Mutating a nanobody against a bacterial diphosphokinase

The target is 2-amino-4-hydroxy-6-hydroxymethyldihydropteridine diphosphokinase from Gammaproteobacteria.

Target sequence: MSPVSFKHLVHVGVGSNVEREHNIRCGVNALRERFKNVVMSTVYESAAVGFNGDPFYNLVVRFETELGIEALGVTLRQIEDVHHRDRTLSSFGPRTLDIDLLLYDDVVLQQGRLQLPRDEIEKNAFVLRPLAELSGDLVHPLRDKSLSIMWLQFDQTQQPLTTVEFEW

Starting nanobody, numbered sequentially along the chain: EVQLVESGGGVVQPGGSLRLSCAASGSSVSINVMAWYRQAPGKQRELVALIYTNGSTWSADSVKGRFTISRVNAKDTVYLQMNSLRPEDTALYYCYMMNNSGNNAKDYWGQGTLVTVSS

Modelled complex:
Amino acid sequence: MSPVSFKHLVHVGVGSNVEREHNIRCGVNALRERFKNVVMSTVYESAAVGFNGDPFYNLVVRFETELGIEALGVTLRQIEDVHHRDRTLSSFGPRTLDIDLLLYDDVVLQQGRLQLPRDEIEKNAFVLRPLAELSGDLVHPLRDKSLSIMWLQFDQTQQPLTTVEFEW
Amino acid sequence: EVQLVESGGGVVQPGGSLRLSCAASGSSVSINVMAWYRQAPGKQRELVALIYTNGSTWSADSVKGRFTISRVNAKDTVYLQMNSLRPEDTALYYCYMMNNSGNNAKDYWGQGTLVTVSS
């Protein structure tokens, strides 16, 4: 292991409510092809938040990259865009595959639509629970709490999650 | 099939001590985040203390310095040592496991053990 590290630890949220098993698998496989040390959380089913829609599958994926935030964002959007074409099927809503950057090391940044740490970490069980699963010891840079503590203090009764036995 | 069974609750005078135990079966306490919660009458359930898989601990400000979480892996048991007890500590105390077993994570609760601090 090198004494000088230029790798960044990244967490992304991955979600779909259209052909969700297929789109989740394709999205995660694209991440595994592009990045190193890719780890997936448990997959959860949850109700759509903020609109009427079919239930989502959601998970968090952790990986390492040498990319800076801007280049990483371009790469994640490219993966997302490839799968957005599937959402043109007439019977489904617009969310074929969402990939959201949640954490990039301990960086705090607000730049246009880019927000790090992502505020959904604090708001949504379907983000926080899988994030705590993968990296519960990490301290949220704005809240000074570990992700495990944040989950343990979260009001879990208002946002029920169902574990999905998902095979990769 | 994971089960958590709490014990050690009871009635104690202010300033007294109790040790709560949580025996786990179906999964190991060493590979899971373990925690104690409490719920006082008419109040929301609150996190009291936790122990991480690496053995480090955290406790809420309301009990810091008075309560200590610990575990004995060989017994699959987690403890809450409660010292300098106050009437405000009266509550039903729950053991909790945040089970992160691979691609099938689940959370488990015990049934609770009652602690009453009264003169």
């Amino acid at each position: 292991m090198s004494p000088v590290s230029f790798k960044h630890l990244v967490h992304v949220g991955v979600g779909s409510n259209v052909e969700r098993e297929h789109n989740i698998r394709c999205g995660v496989n694209a991440l595994r092809e592009r990045f190193k040390n890719v780890v997936m959380s448990t997959v959860y089913e949850s109700a759509a938040v903020g609109f009427n829609g079919d239930p989502f599958y959601n998970l968090v994926v952790r990986f390492e990259t040498e990319l800076g935030i801007e280049a990483l964002g371009v790469t994640l959007r490219q993966i997302e865009d490839v799968h957005h074409r599937d959402r043109t099927l007439s019977s489904f809503g617009p969310r074929t595959l969402d990939i959201d950057l949640l954490l990039y090391d301990d960086v705090v940044l607000q730049q246009g639509r880019l927000q790090l740490p992502r505020d959904e970490i604090e708001k949504n069980a379907f983000v926080l629970r899988p994030l705590a699963e993968l990296s519960g010891d990490l301290v949220h840079p704005l809240r000074d709490k570990s992700l495990s503590i944040m989950w343990l203090q979260f009001d879990q009764t208002q946002q029920p999650l169902t574990t999905v036995e998902f095979e990769w | 099939e994971v089960q958590l069974v709490e014990s050690g609750g009871g009635v104690v005078q202010p300033g007294g001590s109790l040790r709560l135990s949580c025996a786990a079966s179906g999964s190991s306490v060493s590979i899971n985040v373990m925690a104690w919660y409490r719920q006082a009458p008419g109040k929301q359930r609150e996190l009291v203390a936790l122990i991480y898989t690496n053995g480090s601990t955290w406790s809420a400000d309301s009990v810091k310095g008075r309560f200590t979480i610990s575990r004995v892996n060989a017994k699959d048991t987690v403890y809450l040592q409660m010292n300098s007890l106050r009437p405000e500590d009266t509550a039903l105390y729950y053991c909790y496991m945040m089970n992160n077993s691979g691609n099938n994570a689940k959370d488990y609760w015990g049934q609770g053990t009652l602690v009453t601090v009264s003169s």

All structures and effects described here come from computational prediction, and none has been confirmed by experiment.

The first variant, Y52L in the binder's CDR2, comes out ahead of the starting design in the prediction and becomes the running best. The tyrosine lay against target loop residues D137 and S146, hydrogen-bonding to the serine. Leucine keeps only the D137 contact, but binder T53 and N54 now form hydrogen bonds to that aspartate. The smaller side chain may let CDR2 settle around D137, apparently outweighing the loss of framework contacts from Y37 to target L152 and from L47 to target Q153.

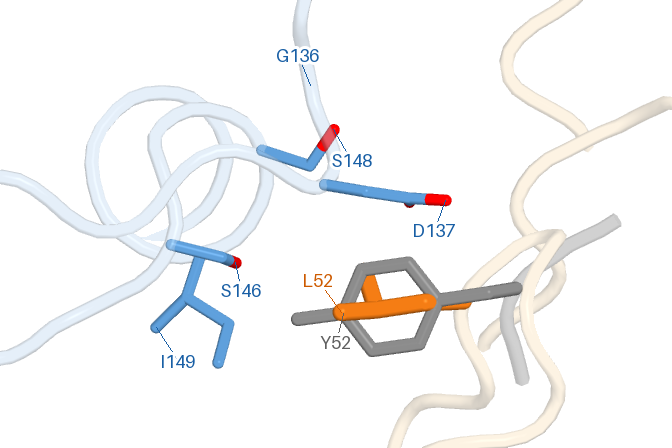
Y52L near target D137 and S146, with the old side chain in gray, the new one in orange and target residues in blue. Here and below, any dashes link polar atoms that lie close in one sampled model; the text goes by what most predictions agree on, which may be fewer bonds.

N100Q, in CDR3, ranks worse than the running best and is dropped. The asparagine hydrogen-bonded to target R129 and rested against E133, both in a helix. Glutamine offers the same amide on a longer arm, yet only grazes A132, E133, G136 and S148. In this setting, the extra length seems to carry the amide away from its partner.

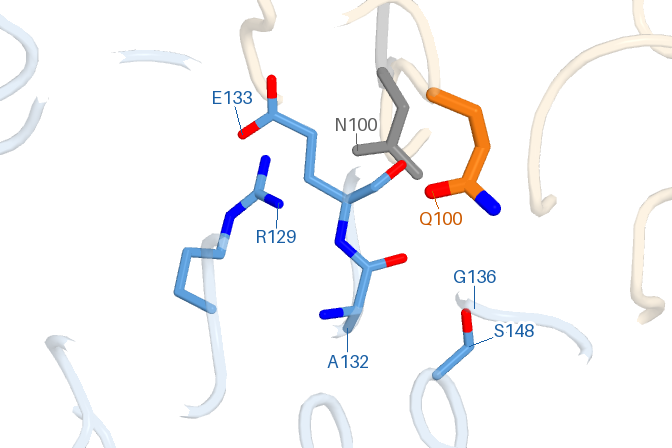
N100Q with target R129, A132, E133 and S148.

L52F/S101L/G102P is far less likely to bind, by the model, and is discarded. Phenylalanine 52 meets target S148 instead of D137, and binder T53 and N54 lose their hold on the aspartate, although Y37 regains target L152. In CDR3, leucine 101 adds only glancing contact, and proline 102 loses the backbone hydrogen bond that glycine made to target T42. Either loop could be responsible.

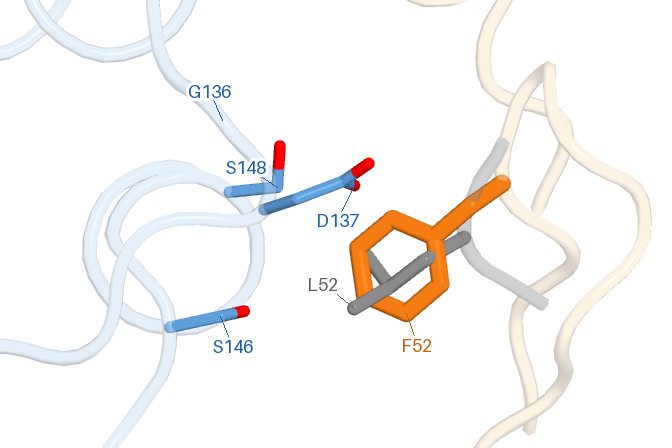
L52F with target D137, S146 and S148.

V33L, in CDR1, underperforms the running best in silico and is set aside. Valine only brushed the target's helical residues S148 and L152, whereas leucine sits firmly against both. Fuller contact would ordinarily seem helpful, so the contacts do not explain this result.

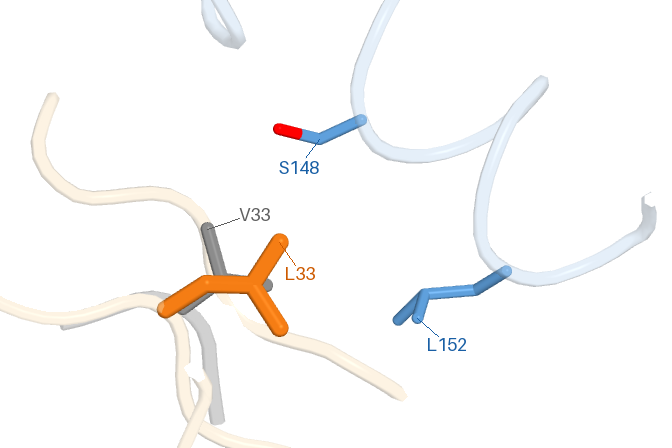
V33L beside target S148 and L152.

N103G, in CDR3, ranks about level with the running best, which stays unchanged. The asparagine skimmed target S41, T42, F166 and W168, while glycine makes a backbone hydrogen bond to T42, in a strand. The side chain appears dispensable, though the new bond brings no clear benefit.

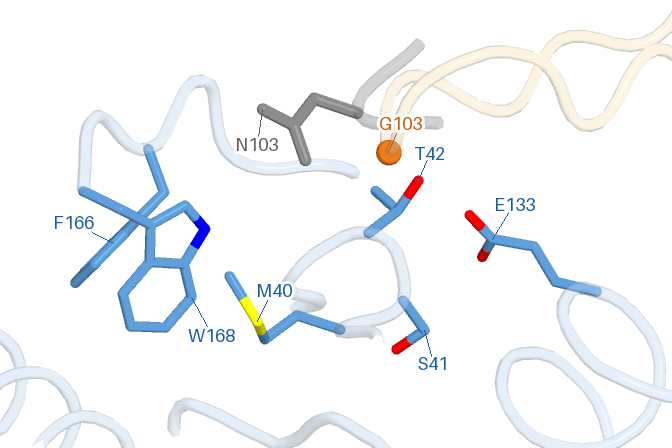
N103G near target S41, T42, F166 and W168.

T53Y, in CDR2, is predicted to bind more weakly and is not kept. Threonine hydrogen-bonded to target D137, and tyrosine merely leans against it. Both carry a hydroxyl, but the short threonine probably holds it at a better distance for the carboxylate.

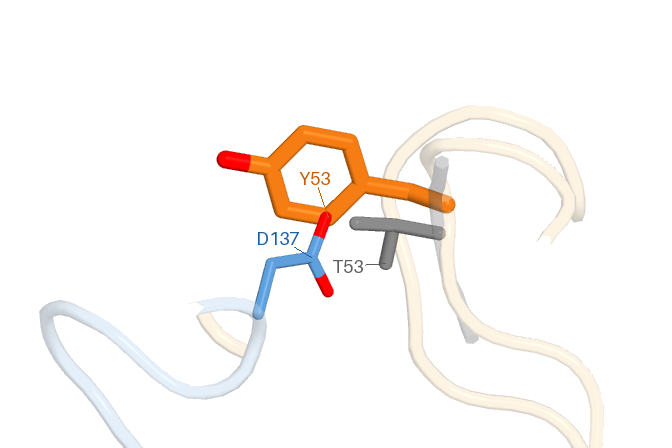
T53Y beside target D137.

L50E/N54Y/G102L comes out far behind in the prediction and is discarded. The model cannot place this binder reliably, so only the old contacts can guide us. In CDR2, L50 touched target I149 and N54 bonded through its backbone to D137, while in CDR3, G102 bonded to target T42. A charge beside the nonpolar I149 is plausibly costly, as is added bulk in either loop, but these effects cannot be separated.

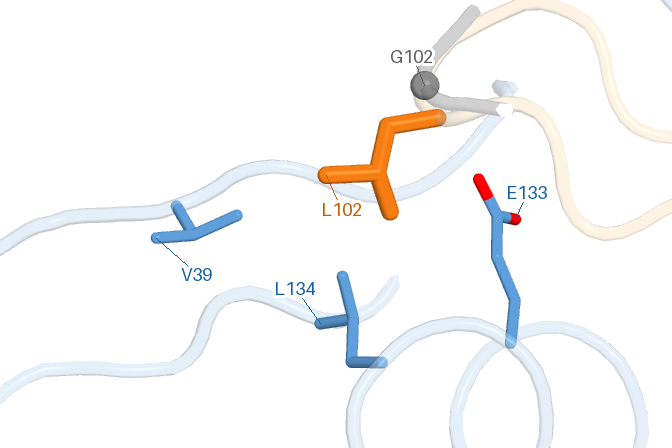
G102L with target V39, E133 and L134.

L52M ranks far worse, so leucine stays. Methionine lies against target S146 in place of D137, and binder N54 loses its backbone hydrogen bond to the aspartate. Tyrosine, phenylalanine and methionine all reach farther than leucine, and that N54 bond is absent with each. This suggests that a compact residue at 52 helps position its neighbors.

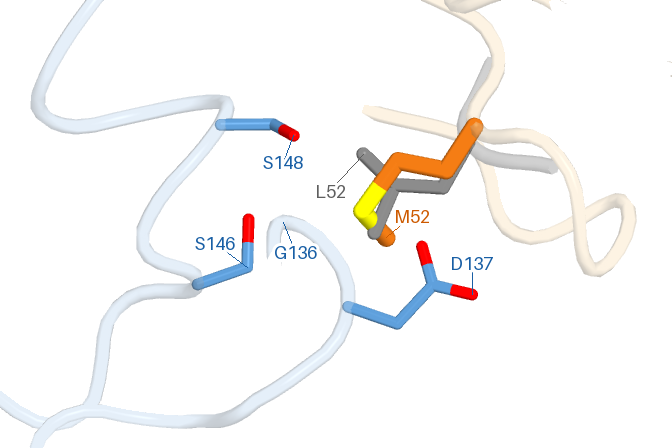
L52M with target D137 and S146.

With V33A, the binder is less likely to bind, by the model, and the mutation is dropped. Alanine gives up valine's faint contact with target L152 and only brushes S148. Elsewhere, binder T53 gains a backbone bond to target D137, and M98 gains contact with A132 and W151. Shrinking and enlarging residue 33 both hurt on this background, for reasons the contacts leave unclear.

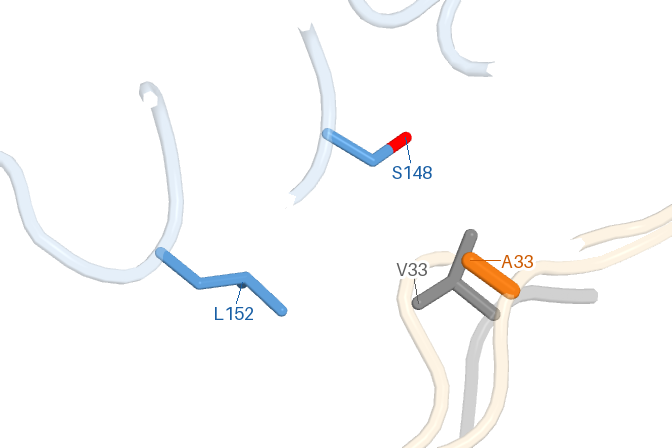
V33A near target S148 and L152.

V33I/A35V/L50P underperforms by a wide margin in silico and is not carried forward. Isoleucine 33 stays as distant from the target as valine. Valine 35, also in CDR1, closes on target L152, and proline 50 touches L152 as well as I149. Binder W58 gains target Q153, while Y96 loses L152. Proline may distort the backbone at the base of CDR2, or the new residues may crowd Y96, but neither idea is tested alone.

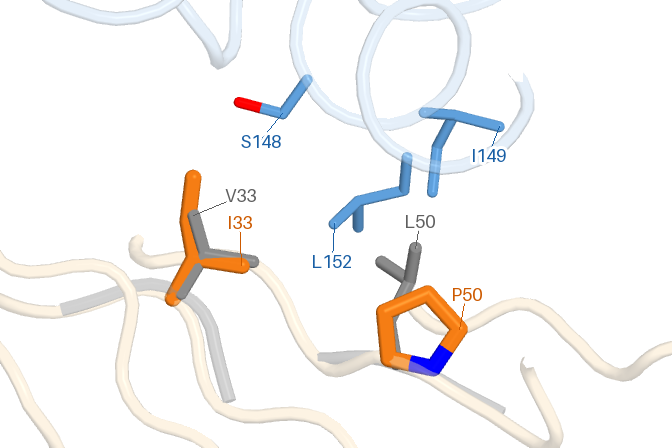
L50P and V33I with target S148, I149 and L152.

V33L/L50V/N100Q is predicted to bind more tightly and becomes the running best. Leucine 33 now rests on target L152, and valine 50 covers both I149 and L152, giving this hydrophobic patch nonpolar partners. Glutamine 100 trades the old R129 and E133 contacts for a hydrogen bond to the backbone of target A132.

Recall that V33L and N100Q each ranked worse alone. The smaller residue at 50 may let both sit differently, but L50V is never tried by itself, so the gain belongs to the combination.

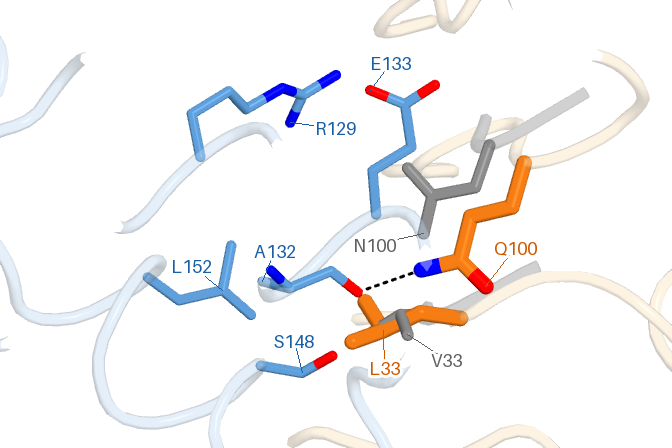
N100Q and V33L with target R129, A132, E133, S148 and L152.

A105R, in CDR3, comes out behind the running best in the prediction and is dropped. Alanine bonded through its backbone to target T42 and touched E133. Arginine only skims both, forming no salt bridge with the glutamate. Binder N103 and N104 also lose their backbone bonds to T42, and M98 loses target R129. The long, charged side chain seems to pull this stretch of loop off the target strand.

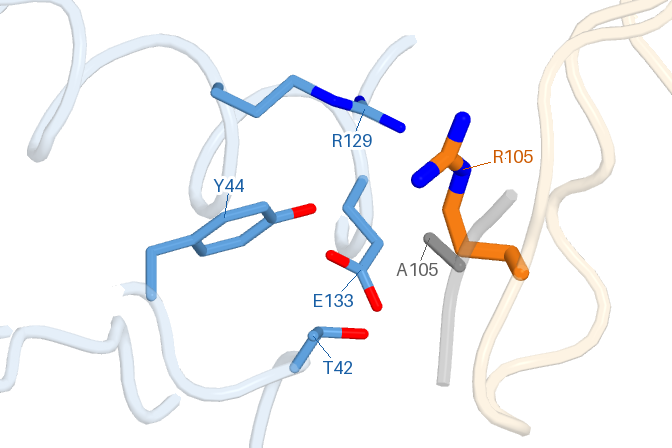
A105R among target T42, Y44, R129 and E133.

L33N/T53R/N54R is predicted to bind far more weakly and is discarded. Asparagine 33 exchanges nonpolar contact with target L152 for a hydrogen bond to S148. Arginine 54 forms a salt bridge with target D137, but the earlier hydrogen bonds from 53 and 54 disappear, and arginine 53 finds no stable partner. Binder Y37 gains a bond to the L152 backbone, and M98 gains target A132 and W151. An attractive charge pair evidently cannot make up for the other changes.

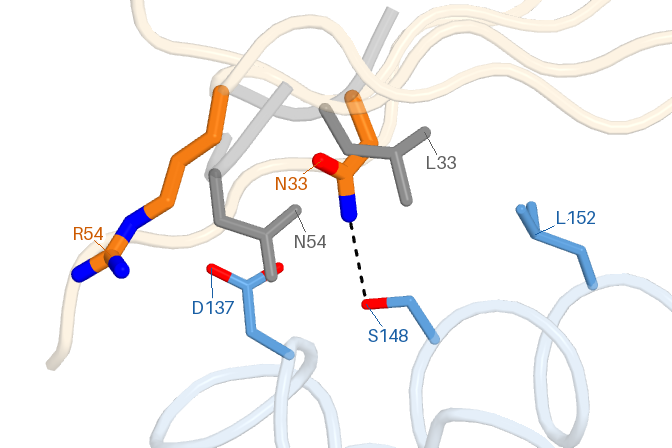
L33N and N54R with target D137, S148 and L152.

I31T/G102P/N103G outperforms the running best in silico and takes its place. Residue 31, in CDR1, has no lasting target contact before or after. Glycine 102 only grazed target E133, whereas proline nestles against the nonpolar V39 and L134. Glycine 103 keeps the backbone bond to target T42 and adds one to E133, and binder A105 gains contact with T42.

G102P appeared earlier in a poor variant, and N103G alone was neutral. Here G102 has no T42 bond to lose, and a flexible glycine may help the loop accommodate a rigid proline next door. No individual mutation can be credited.

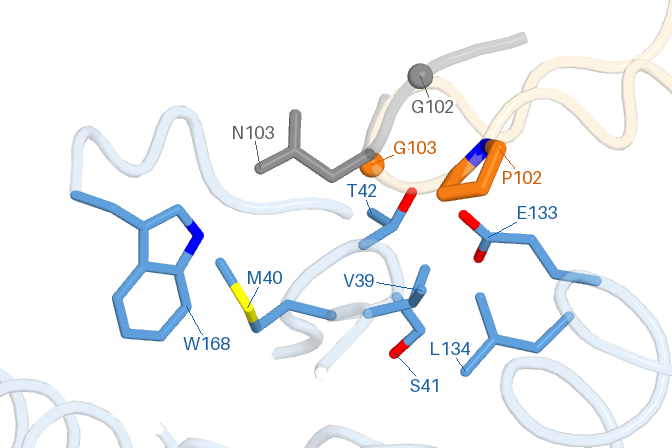
N103G and G102P with target V39, T42, E133 and L134.

D107R, in CDR3, ranks worse and is not kept. Aspartate formed a salt bridge with target R129, and arginine puts a positive charge beside it instead, making repulsion the likely cause. Binder Q100 also loses its bond to target A132. New contacts from binder M98 to target L152 and from N104 to E133 do not compensate.

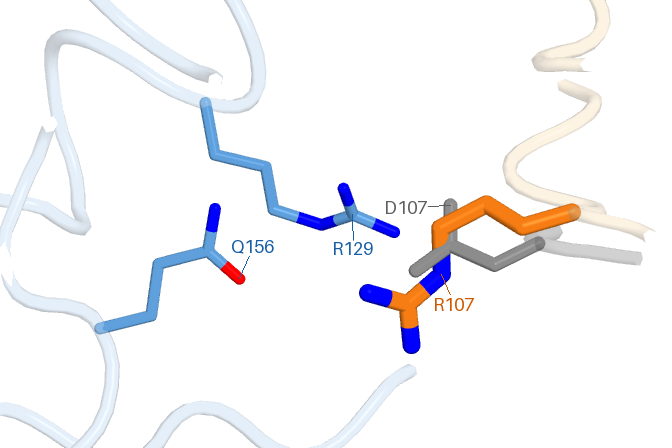
D107R with target R129 and Q156.

N54V/Y96F/A105M leaves the prediction essentially unchanged, and the running best stands. Valine 54 touches target D137 but loses the backbone bond, and binder L52 loses its D137 contact. In CDR3, phenylalanine 96 meets target L152 as tyrosine did. Methionine 105 preserves the backbone bond to target T42 while reaching R129 and E133, and binder M98 gains target W151 and L152. Gains and losses may be cancelling.

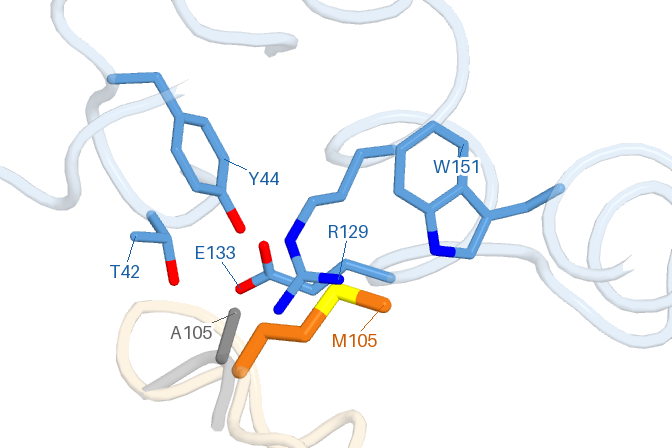
A105M among target T42, R129, E133 and W151.

W58Y, in CDR2, is about as likely to bind, by the model, and is not adopted. Tyrosine keeps tryptophan's contact with target I149 and adds a hydrogen bond to Q153. Either ring seems adequate to cover the isoleucine, and the extra bond brings no evident advantage.

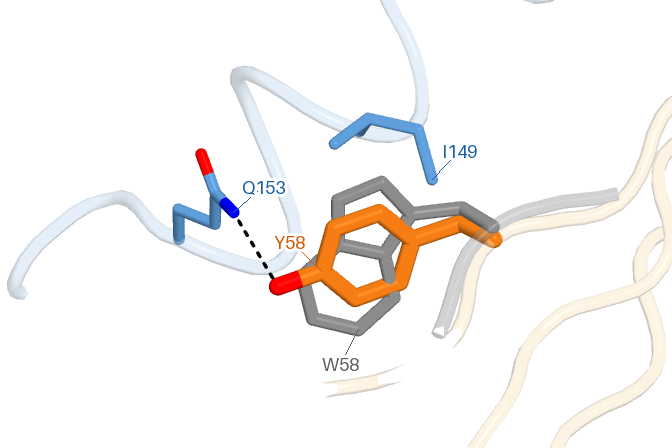
W58Y beside target I149 and Q153.

A105Y comes out behind in the prediction, so alanine stays. Tyrosine lies against target R129 and E133 and hydrogen-bonds to W151. However, the backbone bond to T42 is lost, as is the salt bridge from binder D107 to target R129. Arginine at 105 also lost the T42 bond, whereas methionine kept it in a neutral variant. Preserving the backbone's position therefore seems to matter more than size alone.

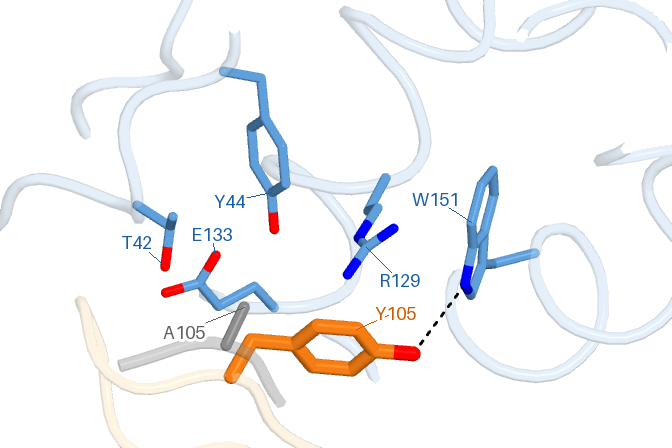
A105Y among target T42, R129, E133 and W151.

The best design overall carries Y52L, V33L/L50V/N100Q and I31T/G102P/N103G. It ranks far better than the starting nanobody, and its interface is predicted with confidence.

Final sequence: EVQLVESGGGVVQPGGSLRLSCAASGSSVSTNLMAWYRQAPGKQRELVAVILTNGSTWSADSVKGRFTISRVNAKDTVYLQMNSLRPEDTALYYCYMMNQSPGNAKDYWGQGTLVTVSS

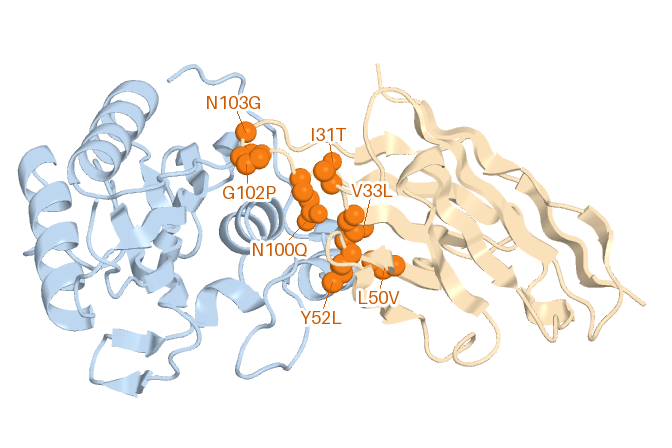
The final complex, with the target in pale blue, the binder in pale orange and side chains that differ from the start as orange spheres.

The predictions favor a binder that covers the target's helical I149 and L152 with nonpolar side chains. Binder L33, L47, V50, W58 and Y96 do this, with tyrosine also acceptable at 58. At target D137, they favor leucine at binder position 52, followed by short polar residues, T53 and N54, whose backbones can also hydrogen-bond to the aspartate.

In CDR3, the favored arrangement has the backbone of G103, N104 and A105 bonded to target T42, with P102 against target V39 and L134. Binder Q100 reaches target A132, E133 and S148, and the acidic D107 pairs with target R129. L33, V50, Q100, P102 and G103 earn their places only in combinations, so they may not transfer singly.

The predictions argue against longer side chains at binder position 52, tyrosine at 53, a positive charge at 107, and residues at 105 that break the backbone bond to target T42. An added contact is no guarantee of better predicted binding, especially when it displaces the interactions around it.